A binder for this archaeal exosome protein faces a mixed surface, where hydrophobic side chains lie among serines and charged, mostly acidic, residues. The chemical problem is to cover the greasy parts without stranding polar groups away from water.

Target: MSLHSATWRVHVSELDDSSLIRESIEWIAGESAVISVDKGKSIHGARQETISARVDNRKGACESFLRLGEKTMAQLLDEDLSARIDEDKNFHIRLDISSLVSEKIKINNSDNMIAKGIFKIECYPGDKPEKIVSELIKKNIDD

Starting design, an 84-residue minibinder: MSRIERFAQRFAEEVKRAEDIDEAHAAGERFVERVLELARGDEELIQAAIEAVERLEEENPNSSRMFRRQLLYPKLELRGVLAQ

Here is the predicted structure of the unmutated complex.
Amino acid sequence: MSLHSATWRVHVSELDDSSLIRESIEWIAGESAVISVDKGKSIHGARQETISARVDNRKGACESFLRLGEKTMAQLLDEDLSARIDEDKNFHIRLDISSLVSEKIKINNSDNMIAKGIFKIECYPGDKPEKIVSELIKKNIDD
Amino acid sequence: MSRIERFAQRFAEEVKRAEDIDEAHAAGERFVERVLELARGDEELIQAAIEAVERLEEENPNSSRMFRRQLLYPKLELRGVLAQ
């Protein structure tokens, strides 16, 4: 399969309804995700929760990725995918939290009010990780 | 009743009548658009809109989880505007 694992992460201030935001993270991550919550402080000292959803199986990771939907995946194909892939072969995406609570996917490249998606690409020697992601997308959208 | 409060009440009625999540989300988008158009960058008016949504949450403690999720969208969106 194209992906090895997935992680969704969000930082929630103490003023937000964290249980509904957790449900939104569970939704995008899928039924097999393991949720963890860590209470701490931001780099500016404000209290926050870090909610992480981890998917440690290939099928679940791919299903989570496909929940981005055809519109968003088509947008990603029009971009330079290598710009979203780090040296450890993780694919990165940021989503608008406010839209996500309504099960709407909207890419938000800012640092505020976002959920971070991190997908470990199943990449063997000689493979190009951006090609693996592009082929996953192409296989799952209608032209 | 202030204009912000009237916008919030209309939003709540639209969400309660919505038949699916798309209709409810669209109601939230309209509320945010009305607030931002009225406020024109006035942070006090934007904050008042957030507080109006918070009052809706308090006034509807037995509401469905769908209704409560849809109140969260405009609250988070408007807080994002203030953080810029």
């Amino acid at each position: 399969m194209s992906l090895h694992s997935a992680t969704w992460r969000v930082h929630v201030s103490e003023l937000d309804d964290s249980s509904l935001i957790r449900e939104s993270i569970e939704w995008i991550a899928g039924e097999s995700a393991v949720i963890s919550v860590d209470k701490g402080k931001s780099i500016h000292g404000a209290r926050q929760e870090t909610i992480s959803a981890r998917v440690d199986n290939r099928k679940g990771a791919c299903e989570s990725f496909l929940r981005l939907g055809e519109k968003t995946m088509a947008q990603l194909l029009d971009e330079d995918l290598s710009a979203r892939i780090d040296e450890d072969k993780n694919f990165h995406i940021r989503l608008d939290i406010s839209s996500l609570v309504s099960e709407k996917i909207k890419i938000n490249n800012s640092d505020n009010m976002i959920a971070k998606g991190i997908f470990k690409i199943e990449c063997y020697p000689g493979d190009k990780p951006e090609k693996i992601v592009s082929e996953l997308i192409k296989k799952n959208i209608d032209d | 009743m202030s204009r912000i409060e009237r916008f919030a009440q209309r939003f709540a009625e639209e969400v309660k009548r919505a038949e699916d999540i798309d209709e409810a989300h669209a109601a939230g988008e309209r509320f945010v658009e009305r607030v931002l158009e009225l406020a024109r960058g006035d942070e006090e008016l934007i904050q008042a809109a957030i507080e109006a949504v918070e009052r809706l949450e308090e006034e509807n403690p037995n509401s469905s989880r769908m209704f409560r999720r849809q109140l969260l969208y405009p609250k988070l969106e408007l807080r994002g505007v203030l953080a810029q």

Every structure and outcome here is computed, and none is measured. Each mutant changes the binder and is compared with its parent, the best design so far.

The first mutant changes Y to L at position 73, in helix 4. The starting design cannot be placed reliably on the target, so its contacts are unknown. The mutation is predicted to impair binding, and with the pose still uncertain, no contact explains why.

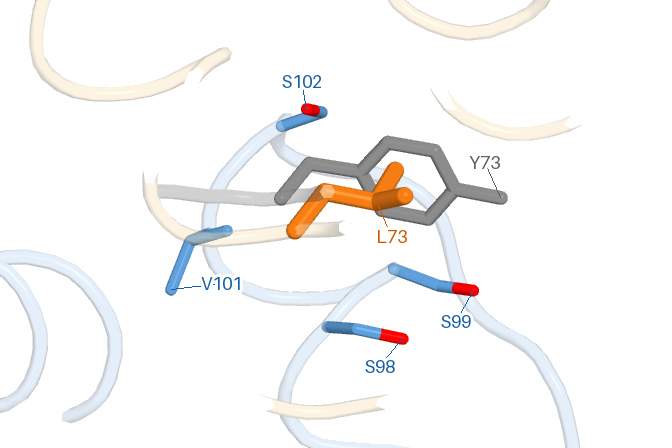
Y to L at position 73 with target S98, S99, V101 and S102, showing the old side chain in gray, the new in orange and target residues in blue. These views use one predicted model apiece and draw its polar contacts as dashes; the discussion ignores those that don't recur across predictions.

Next come D to N at position 20, in a loop, with Q to N at position 70 and L to A at position 72, in helix 4. Together they are expected to hurt. No clear pose emerges, and their effects cannot be separated.

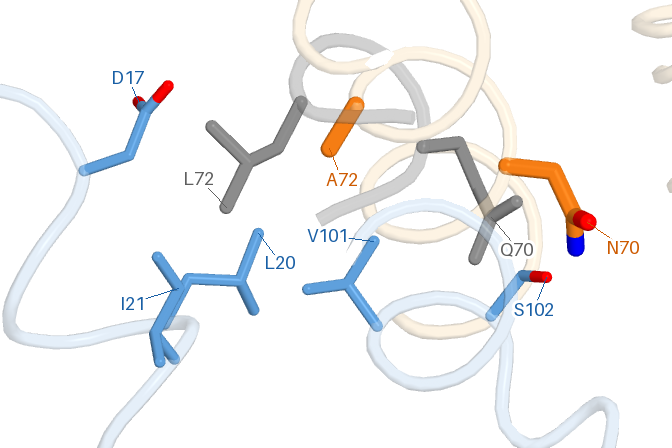
L to A at position 72 and Q to N at position 70, with target D17, L20 and V101.

Another mutant pairs I to N at position 21, in helix 2, with L to Q at position 76, in helix 4. It is predicted to bind worse. Lost hydrophobic surface is a possible cause, but there is no dependable pose to check.

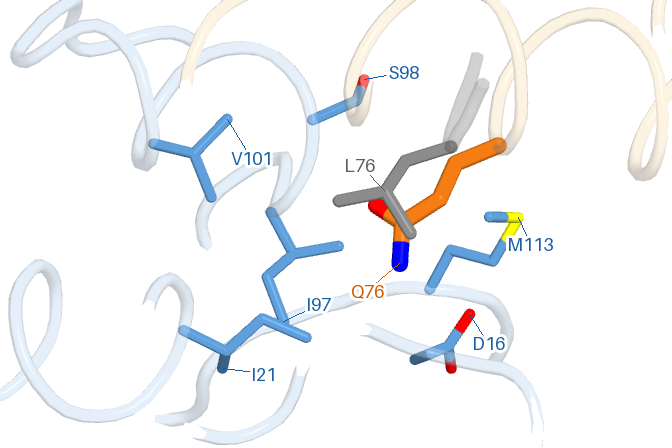
L to Q at position 76, with target I97, S98, V101 and M113.

Changing L to F at position 76 alone leaves predicted binding about the same, and is not kept. The ring does find a definite place, against target D16, I21, S98 and M113, suggesting room for a hydrophobic group.

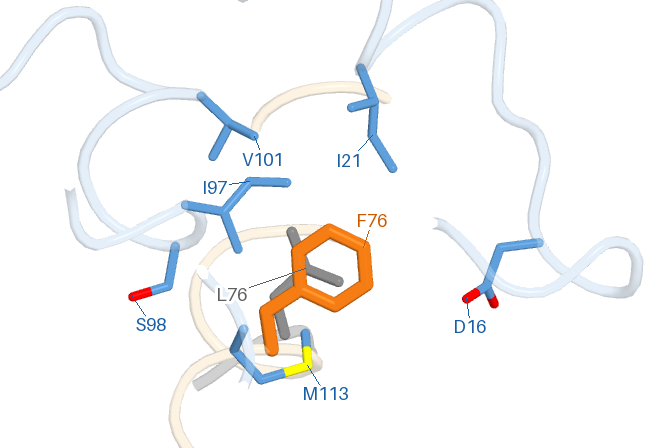
L to F at position 76, with target D16, I21, S98 and M113.

R to V at position 68 puts a short, branched side chain in helix 4. This is expected to hurt. Valine suits helices poorly, which may matter, though the binder's placement is too uncertain to say.

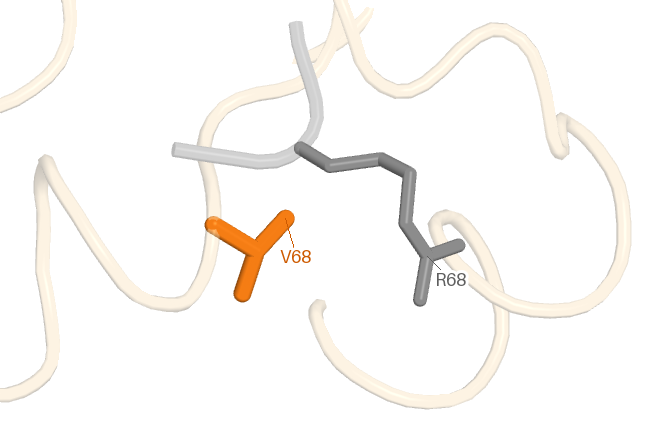
R to V at position 68, with the old binder laid onto the new pose and no target residue near enough to draw.

Helix 4 then takes L to Q at position 76 and E to Q at position 77. The pair is predicted to impair binding, again without a reliable pose. Both mutants carrying Q76 fare worse, but neither isolates it.

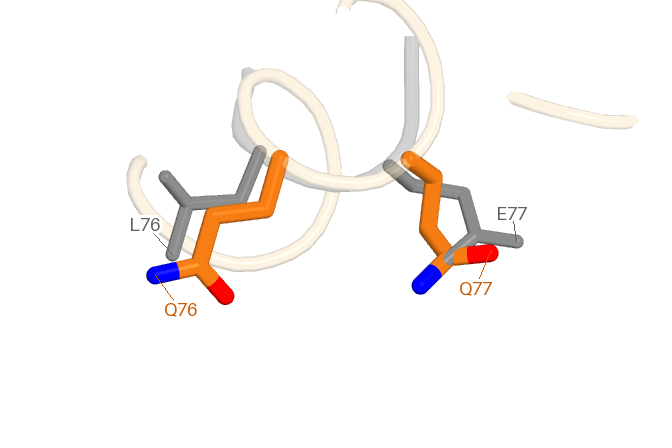
L to Q at position 76 and E to Q at position 77, with the old binder laid onto the new pose and no target residue in range.

The next mutant combines E to D at position 54, in helix 3, with M to R at position 66 and L to F at position 78, in helix 4. It is predicted to bind better and becomes the best design so far. The binder now has a defined pose, yet none of the new residues touches the target steadily. Added positive charge may suit the acidic site, but direct contacts do not explain the gain.

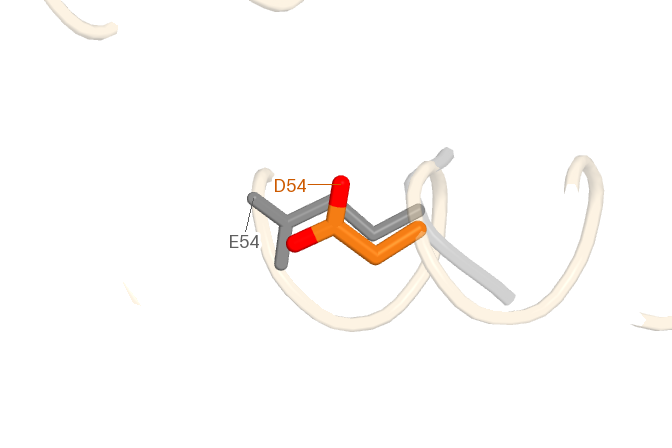
E to D at position 54, with no target residue close enough to show.

On that background, helix 4 receives R to K at position 69, E to R at position 77 and R to I at position 79. Binder R69 and R79 form salt bridges with target E23 and D16, respectively, while E77 hydrogen-bonds to target S98 near the like charge of D96. Predicted binding is essentially unchanged, so the mutations are dropped. K69 keeps the bridge and meets target L20, R77 rests on S98 without the hydrogen bond, and I79 only grazes L15 and M113. Elsewhere, binder L72 gains target D17, binder E57 comes near that same acid, and binder L76 loses target V101. Gains and losses may cancel.

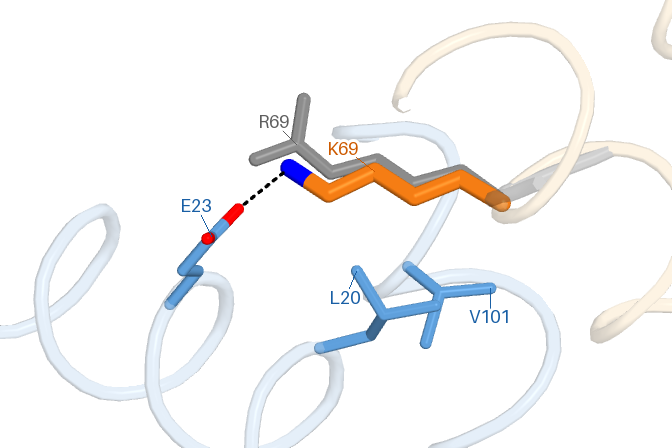
R to K at position 69, with target L20, E23 and V101.

R to Q at position 68 comes with R to K at position 79. Binder R68 only brushes target L20, and R79 pairs with D16. This mutant is predicted to improve binding greatly, and both mutations carry forward. Q68 lies against L20, while K79 gives up the salt bridge and just reaches target L15. Binder R69 also gains packing against target L20 and V101, as does Y73 against S99. Helix 4 probably seats more snugly, though neither mutation can take sole credit.

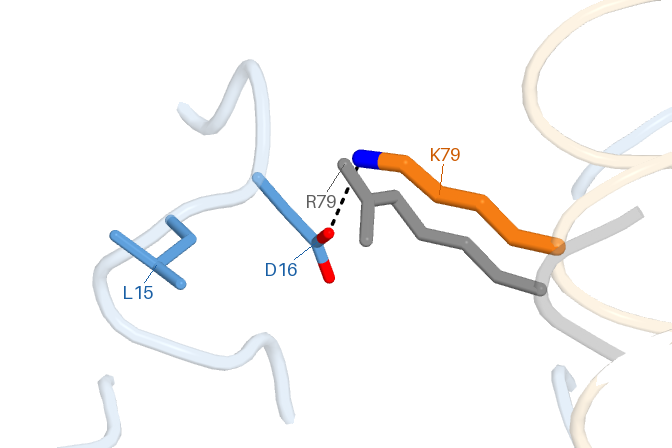
R to K at position 79, with target L15 and D16.

In helix 2, H to T at position 25 replaces a ring that hydrogen-bonds to target S102 and lies against S102 and K104. The mutant is predicted to bind far worse, and its pose becomes uncertain. Threonine may be too short to preserve those contacts.

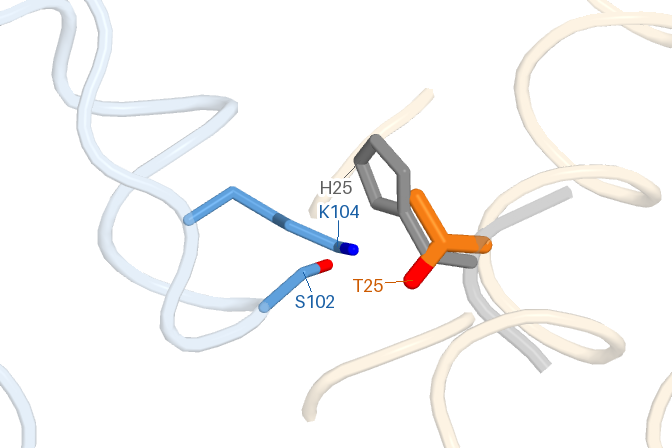
H to T at position 25, with target S102 and K104.

The following mutant has D to N at position 22, L to I at position 76 and G to A at position 80. Binder D22, in helix 2, forms a salt bridge with target K104. In helix 4, L76 nestles among target I97, S98, V101 and M113, and G80 skims N112 and M113. The combination is expected to hurt badly, and no reliable pose remains. A lost charge pair, altered branching or crowding by the added methyl could each be responsible.

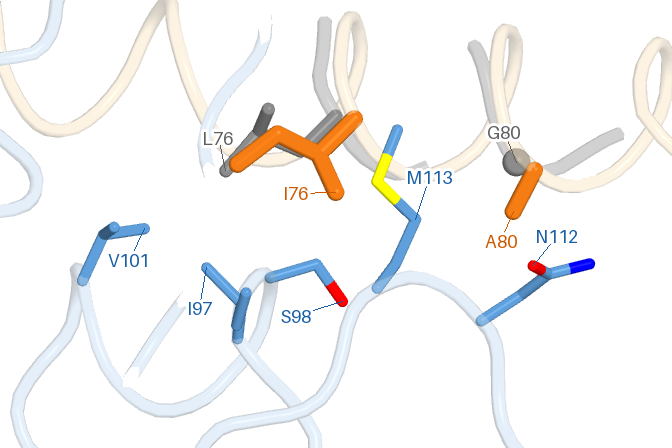
L to I at position 76 and G to A at position 80, with target I97, S98, V101, N112 and M113.

I to V at position 21 trims a helix 2 residue that makes glancing contact with target S102 and E103. It is expected to help, and joins the best design so far. V21 sits against E103, and binder R65 gains packing with target E23. Binder H25 loses its packing with S102 but retains the hydrogen bond. The smaller side chain may let both helices settle more favorably.

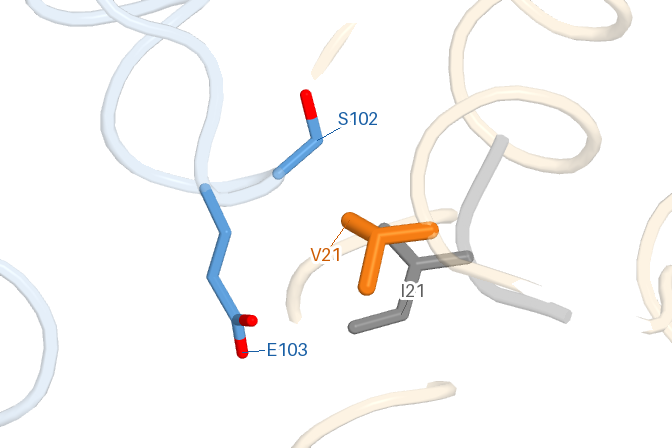
I to V at position 21, with target S102 and E103.

H to E at position 25 replaces the histidine, now resting on target S99 and K104 and hydrogen-bonded to S102. This is predicted to impair binding severely, leaving the binder without a clear placement. Glutamate could in principle pair with K104, but since threonine also fares poorly, the position probably depends on histidine's shape and hydrogen bonding together.

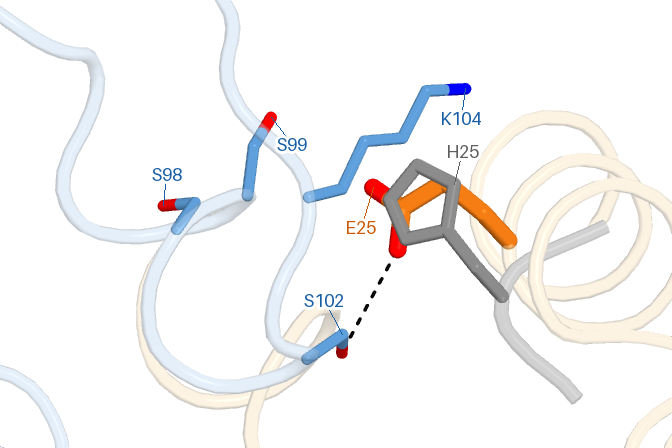
H to E at position 25, with target S98, S99, S102 and K104.

Another mutant brings together V to Y at position 21, R to Y at position 69 and E to T at position 77. Binder V21 touches target E103, and E77 hydrogen-bonds to S98. Binder R69 bridges target E23 and E103, lies across L20 and V101, and hydrogen-bonds to the V101 backbone. Much worse binding is predicted, with no dependable pose. Losing so well connected an arginine is a plausible cause, although bulk at position 21 or the change at 77 may contribute.

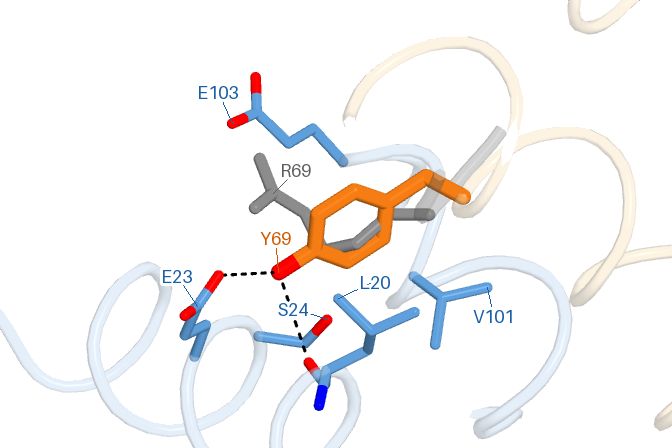
R to Y at position 69, with target L20, E23, V101 and E103.

R to K at position 66 is paired with L to I at position 72. By now binder R66 forms a salt bridge with target E103, and L72 contacts D17, L20 and V101. The mutations are expected to hurt greatly, and the pose loses definition. Charge and hydrophobicity are preserved, so reach or shape likely matters at one or both positions.

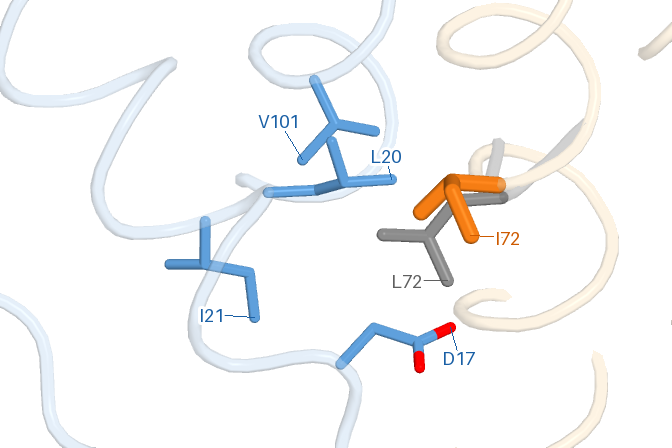
L to I at position 72, with target D17, L20, I21 and V101.

Helix 4 also takes R to V at position 65, K to E at position 75 and E to D at position 77. Binder R65 pairs with target E23 and hydrogen-bonds to S19, K75 lightly touches D17, and E77 hydrogen-bonds to S98. This mutant is predicted to bind far worse and cannot be placed reliably. Removing positive charges and adding an acid probably suits this acidic surface poorly, and the shorter D77 may miss S98.

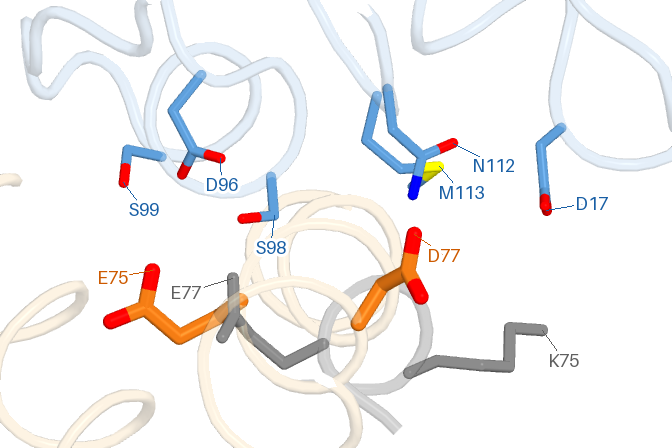
E to D at position 77 and K to E at position 75, laid onto the earlier design's pose, with target D17, D96, S98 and S99.

The best design overall carries D54, R66, F78, Q68, K79 and V21, and is predicted to bind far better than the start, with a confidently modelled interface.

Final design: MSRIERFAQRFAEEVKRAEDVDEAHAAGERFVERVLELARGDEELIQAAIEAVDRLEEENPNSSRRFQRQLLYPKLEFKGVLAQ

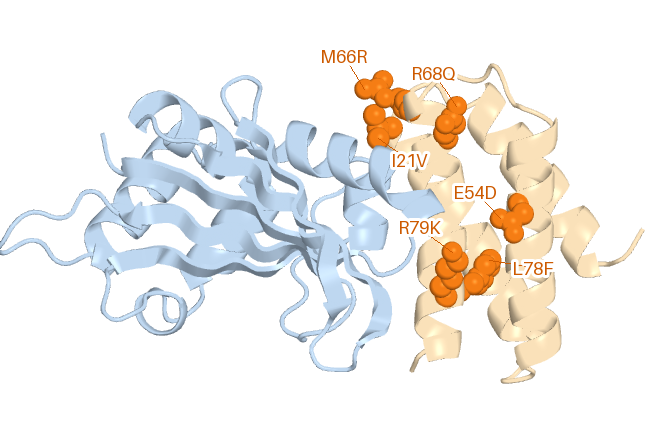
The final complex, with the target pale blue, the binder pale orange and side chains that differ from the start as orange spheres.

The predictions favor a helix 4 that covers the target's hydrophobic patch and meets the surrounding acids with arginines. Binder Q68, L72 and L76 together cover target L20, V101 and M113, while Y73 lies on S98 and S99. Binder R65, R66 and R69 engage target E23 and E103, with R69 reaching both, and E77 hydrogen-bonds to S98 despite nearby D96. On helix 2, they favor a small hydrophobic residue at 21, an acid at 22 facing target K104, and histidine at 25 facing S102. A salt bridge to target D16 appears dispensable.

The clearest predicted liability is replacing binder H25, as both single mutants show. The predictions also disfavor making helix 4 more acidic, replacing its interface arginines with uncharged residues, or swapping its interface leucines for isoleucine, though those cautions rest on combined mutations.